The target is a bacterial nucleotidyltransferase domain-containing protein.

Target sequence: MKIHGATKTELNKILKRVIDAYQPEKIILFGSYAYGKPDSDSDLDLLIIKKTSDRFIDRWINIRQIVSDPKRSIPFDPIVLTPEEIEERLAMGDQFVEEIIKKGEVLYAA

Starting nanobody (VHH), numbered sequentially along the chain: EVQLVESGGGLVQPGGSLRLSCAASGGTLSKSYVGWFRQAPGKEREFVAAILVILGSTAYADSVKGRFTISADNSKNTAYLQMNSLKPEDTAVYYCAKFSAGYPDDWGQGTLVTVSS

Structure prediction before any mutation:
Amino acid sequence: MKIHGATKTELNKILKRVIDAYQPEKIILFGSYAYGKPDSDSDLDLLIIKKTSDRFIDRWINIRQIVSDPKRSIPFDPIVLTPEEIEERLAMGDQFVEEIIKKGEVLYAA
Amino acid sequence: EVQLVESGGGLVQPGGSLRLSCAASGGTLSKSYVGWFRQAPGKEREFVAAILVILGSTAYADSVKGRFTISADNSKNTAYLQMNSLKPEDTAVYYCAKFSAGYPDDWGQGTLVTVSS
Repeated sequence: MKIHGATKTELNKILKRVIDAYQPEKIILFGSYAYGKPDSDSDLDLLIIKKTSDRFIDRWINIRQIVSDPKRSIPFDPIVLTPEEIEERLAMGDQFVEEIIKKGEVLYAA
Repeated sequence: EVQLVESGGGLVQPGGSLRLSCAASGGTLSKSYVGWFRQAPGKEREFVAAILVILGSTAYADSVKGRFTISADNSKNTAYLQMNSLKPEDTAVYYCAKFSAGYPDDWGQGTLVTVSS
């Protein structure tokens, strides 16, 4: 994990809220904070894996409500996929999902 | 901050087609959820369609399924809404939005679609 200081404090707040309120199966950090060179403009890239029948847009709306903080200064754009959607993407050879699974840092597993 | 500009609205007869564009600058749409919403006079803004651009996953309101198609072109940093088989009840100002969990959403100023004979 290449996350320090105020950014780590913000990440920990997000993780606690999501774990407590949404109860996902797994949360994976990807992108520059996991395997790149983050800077002050880098997003917190999180993949949230959750068993649900909700449409992907409704999952995102729920996460936004859970983590809402008008004082948050760091960009945060999570992606929420089901385990089945992950398996489908891996079977198709989707390089984006493969990279996250191979190189991402697991921050939480239920 | 991402700036969004909608275009492609206009006056069209029932049964006609329009393609709306949402061009982004100041940031990329590639990892984003991008949505189209609409607001008819005297009504609340309602969801129309959304895409998770990097994966191509889409969702639609029931009222537009089979008639509207959302898409994105990463090389042009632009999202699109293809609207076919338009009905008078589709008349509204159409807004695109990039959704952000850590910030207020980025919205365009809207483009008017009027479906009238």

All structures and binding outcomes here are computed predictions, based on a model's assessment of the interface, and none is measured.

The first variant is I54W+S57R+S100G+G102A. In the binder's CDR2, I54 rests on target F96, while S57 contacts target F56 and hydrogen-bonds to R89. In CDR3, S100 only grazes the target, and G102 forms a backbone hydrogen bond with target F76. Predicted affinity decreases sharply, so the starting design remains the incumbent. No reliable pose emerges, and the loss cannot be assigned to one substitution.

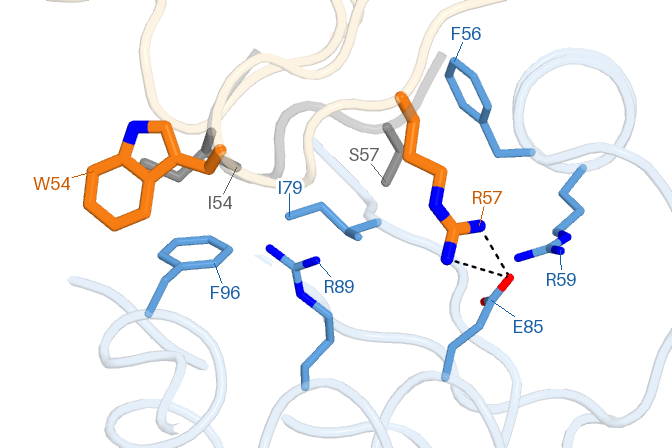
I54W and S57R near target F56, R89 and F96, with old side chains gray, new ones orange and target residues blue. These views use one predicted model apiece and draw its polar contacts as dashes; a bond that most other predictions lack is treated as absent in the text.

I54V shortens the side chain lying against target F96. Predicted affinity is essentially unchanged. Valine still reaches F96, which suggests that isoleucine's extra carbon is dispensable.

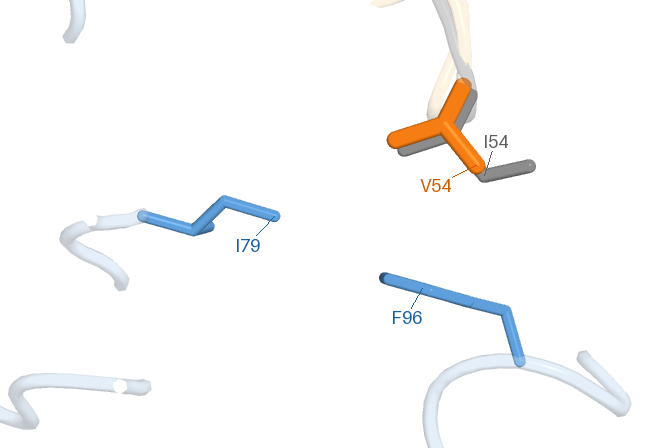
I54V beside target I79 and F96.

S100R replaces a serine in marginal contact with target W60, R64, F76 and D77. The variant comes out level with the incumbent in the prediction. The arginine merely brushes W60 and R64 and finds no salt bridge, while binder G102 loses its backbone bond to target F76.

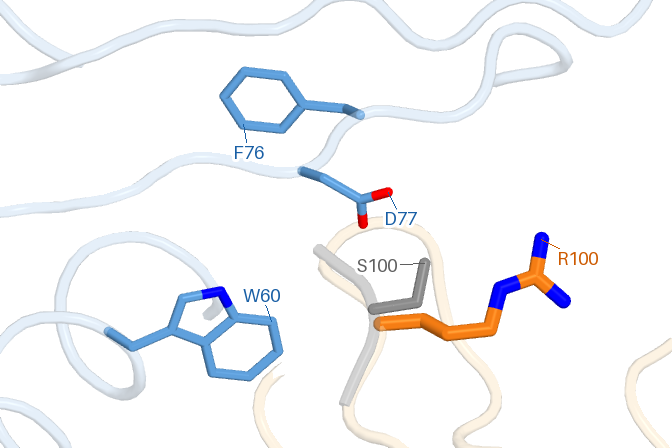
S100R with target W60, F76 and D77.

Y103G removes a CDR3 tyrosine that lies along target S73, I74 and P75 and hydrogen-bonds to the S73 backbone. The calculation shows no real preference. Glycine makes no lasting contact, so the tyrosine's interactions probably add little overall.

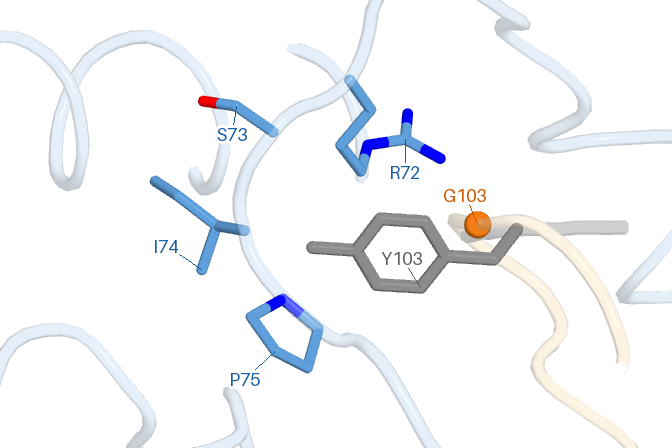
Y103G alongside target R72 through P75.

A50I enlarges a CDR2 residue touching target I57. The variant is expected to bind about as well as the incumbent. Isoleucine reaches target W60 as well as I57, but binder Y103 loses its hydrogen bond to target S73, possibly offsetting the added packing.

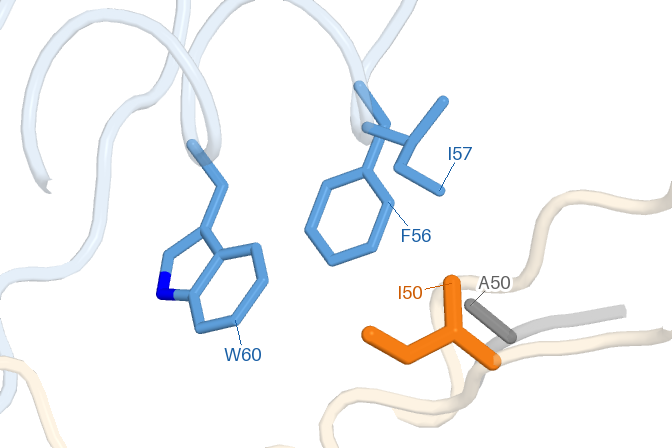
A50I near target F56, I57 and W60.

L55G+S57A+F99L+P104K alters both CDR2 and CDR3. Binder L55 sits against target L81, R89 and F96, and S57 against F56, with both hydrogen-bonded to R89. Binder F99 meets target W60, and P104 has no consistent partner. The calculation disfavors this variant and cannot place it with confidence. Stripping side chains from the CDR2 contact is one plausible cause.

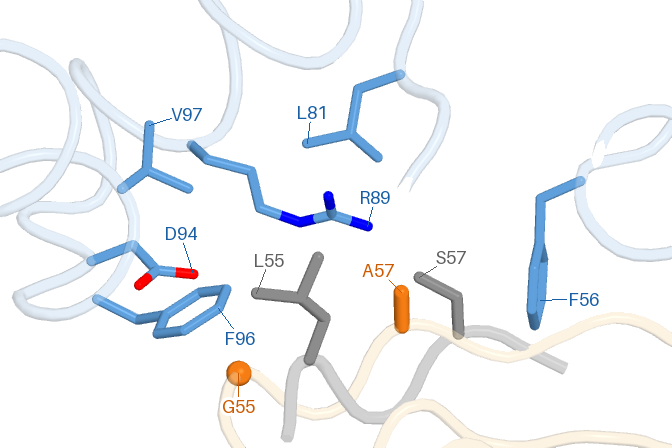
L55G and S57A with target F56, L81, R89 and F96.

F99L alone exchanges the aromatic ring on target W60 for a smaller, branched side chain. Predicted affinity increases, and this variant becomes the incumbent. Leucine contacts the same tryptophan. It may fit the indole ring more comfortably, although the contacts themselves do not explain the gain.

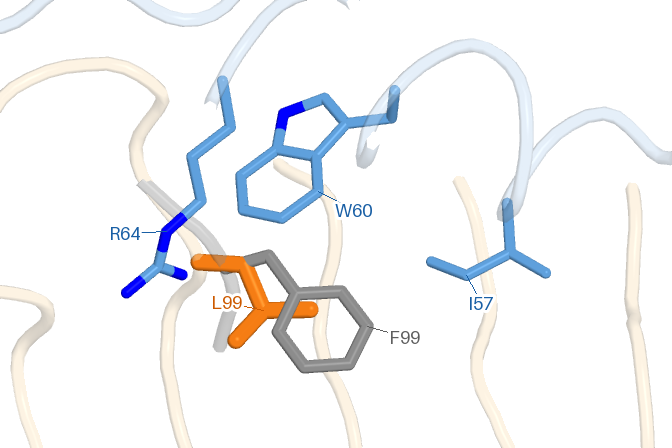
F99L near target I57, W60 and R64.

S30R puts a positive charge at a CDR1 position with no persistent target contact. There is no appreciable predicted gain or loss. The arginine forms a salt bridge with target D94 and leans on F96, but binder L55 gives up its own F96 contact and its backbone bond to target R89. These changes may cancel.

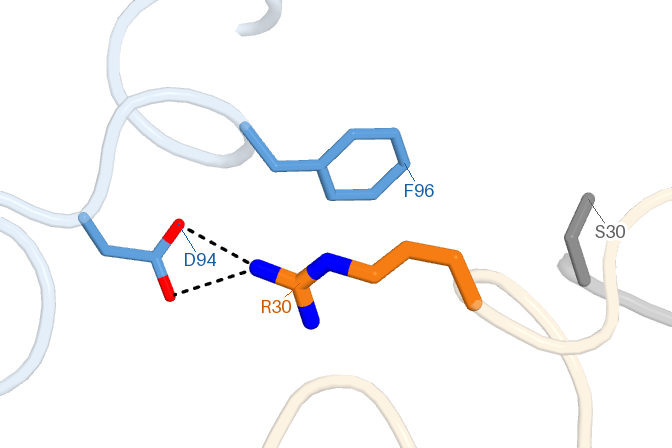
S30R beside target D94 and F96.

L99G deletes the side chain that meets target W60. The variant comes out behind in the prediction. The pose shifts, and glycine only skims W60. Binder F37 picks up that tryptophan, but binder A101 loses its backbone bond to target F76 and CDR2 loses some packing. A hydrophobic side chain at 99 appears to help seat the binder, with leucine the best fit of those tried.

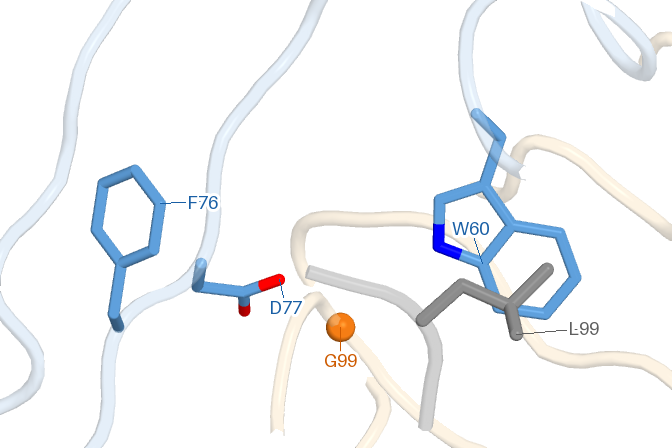
L99G with target W60, F76 and D77, the old binder laid onto the new pose.

S32D+Y33G+L52F+I54V spans CDR1 and CDR2. Binder S32 has no regular partner, whereas Y33 contacts target F56 and W60, L52 contacts target F56 and I79, and I54 contacts target F96. The result is a large predicted loss, with no dependable pose. Removing the tyrosine ring or crowding position 52 could disrupt this hydrophobic patch, but the effects are not separated.

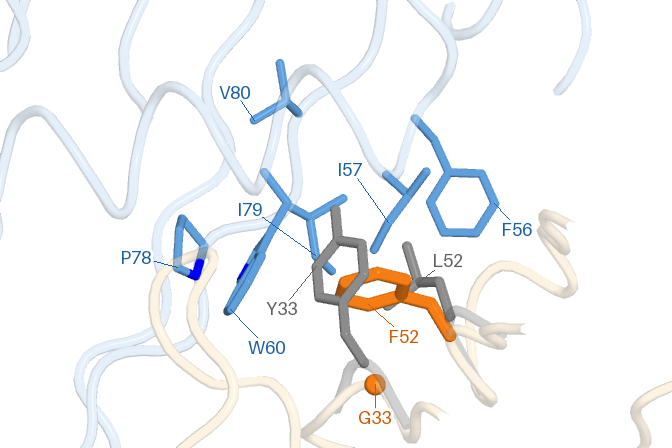
Y33G and L52F near target F56, W60 and I79, the variant laid onto the earlier design's pose.

I54V+L55F+S100R+Y103G combines three previously tested substitutions with a larger residue at 55. In the incumbent, I54 touches target F96, L55 touches target L81, R89 and F96, and S100 and Y103 make only glancing contacts. The variant is expected to be a stronger binder and becomes the incumbent, retaining F99L.

Binder V54 keeps the F96 contact. F55 lacks leucine's backbone bond to R89 but extends its packing to target F56 and V97, as might suit a broad ring on a hydrophobic surface. R100 now forms a salt bridge with target D43, lies against P75 and makes a backbone hydrogen bond to R64, while G103 stays peripheral. Binder Y33 moves from target F56 to I57. Since the other three substitutions were individually neutral in the starting design, L55F is a plausible contributor, but it is not isolated and R100 behaves differently here.

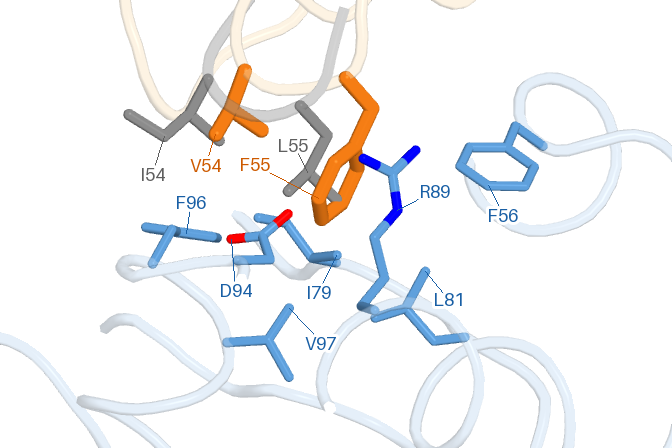
L55F and I54V with target F56, L81, R89, F96 and V97.

Y33D+R100F+A101V+D105G changes the tyrosine on target I57 and W60, the alanine on target R64, F76 and P78, and two salt bridges, from R100 to target D43 and from D105 to target R64. The variant falls far behind in the prediction. Its pose is unresolved, but losing both charge pairs and bringing a carboxylate to a hydrophobic patch could each be costly.

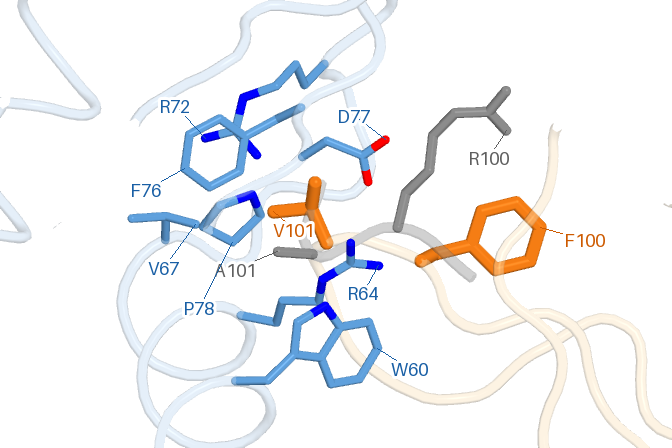
A101V and R100F near target W60, R64, F76 and P78.

Y33N changes only the tyrosine, which covers target I57 and W60 and hydrogen-bonds to the I57 backbone. Predicted affinity decreases steeply, and no trustworthy pose remains. Asparagine is probably too short and polar to replace the ring, consistent with the predicted losses of the variants carrying glycine or aspartate here.

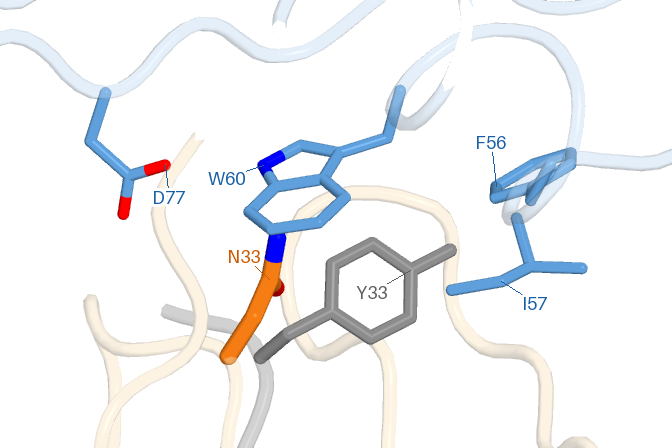
Y33N near target F56, I57 and W60, the variant laid onto the earlier design's pose.

S32H+V54L+F55P+A101Y involves all three loops. Binder S32 now hydrogen-bonds to target D77, V54 and F55 share target F96, and A101 pairs with the backbone of target F76. The calculation strongly disfavors the variant and yields no credible placement. Proline may sacrifice the broad packing of F55, and tyrosine may be too bulky for the alanine's site.

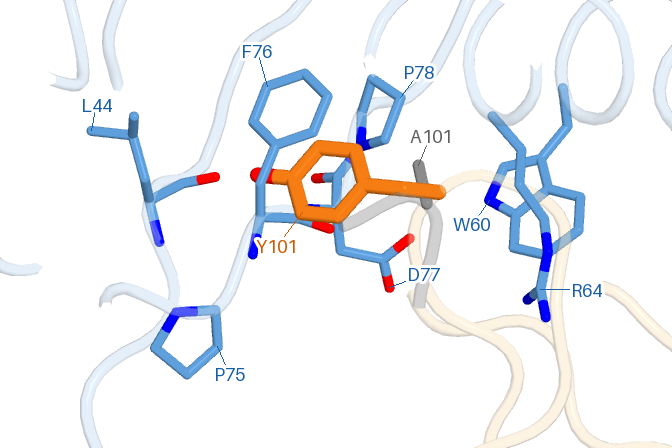
A101Y among target W60, R64, F76 and P78, the variant laid onto the earlier design's pose.

G102Q adds a side chain to the glycine whose backbone bonds to that of target F76. The variant is expected to be a much weaker binder. Glutamine instead hydrogen-bonds to target R72 and the D69 backbone, while binder F55 loses target F56 and binder Y33 loses its bond to target I57. Glycine likely permits a close approach or loop shape that the new polar contacts cannot make up for.

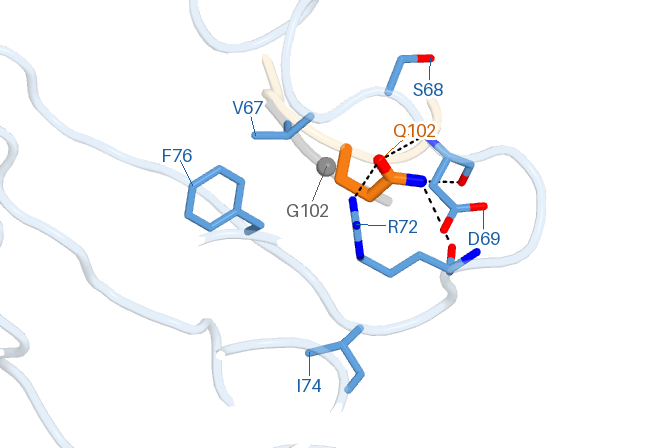
G102Q with target D69, R72 and F76.

F55H+S57E+K98N+G102M replaces two residues on target F56, a lysine paired with target D43, and the same glycine. A large predicted loss follows, without a well-defined pose. G102M fits the pattern of the other substitutions at 102, although a more polar CDR2 and the removed charge pair could also contribute.

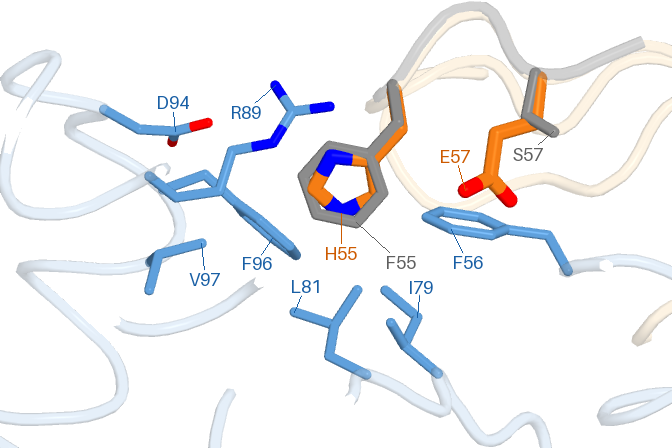
F55H and S57E near target F56, R89 and F96, the variant laid onto the earlier design's pose.

The best design overall is the incumbent, I54V+L55F+F99L+S100R+Y103G. It comes out far ahead of the starting nanobody in the prediction, and its interface is modelled with moderate confidence.

Final sequence: EVQLVESGGGLVQPGGSLRLSCAASGGTLSKSYVGWFRQAPGKEREFVAAILVVFGSTAYADSVKGRFTISADNSKNTAYLQMNSLKPEDTAVYYCAKLRAGGPDDWGQGTLVTVSS

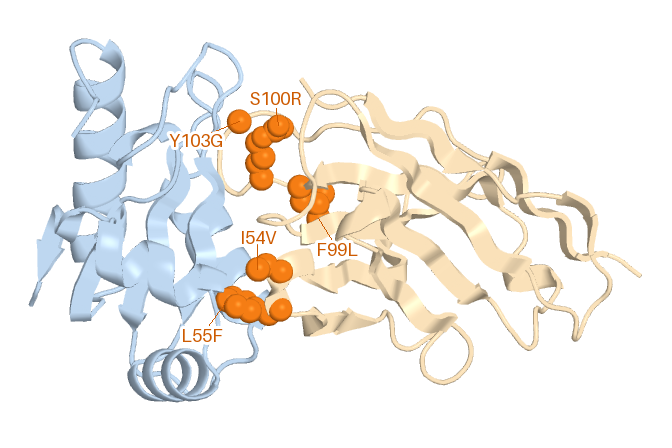
The whole final complex, with the target pale blue, the binder pale orange and side chains that differ from the start as orange spheres.

The predictions favor a binder that covers the target's hydrophobic helical surface and runs CDR3 closely along the strand at target F76. The preferred packing comes from tyrosine at 33 on target I57 and W60, leucine at 99 on W60, and valine or isoleucine at 54 on F96. Phenylalanine at 55, spanning target F56, L81, R89, F96 and V97, is supported as part of a combination. Small binder residues, A101 and especially G102, suit the backbone pairing. Around this core, binder K31 pairs with target D45, K98 and R100 with target D43, and D105 with target R64, although no variant isolates the value of these salt bridges.

The calculation disfavors small or polar replacements for binder Y33, removal of the side chain at 99, and added bulk at 102. Extra contacts from positions 30 and 50 bring no predicted gain, and the tyrosine at 103 appears dispensable.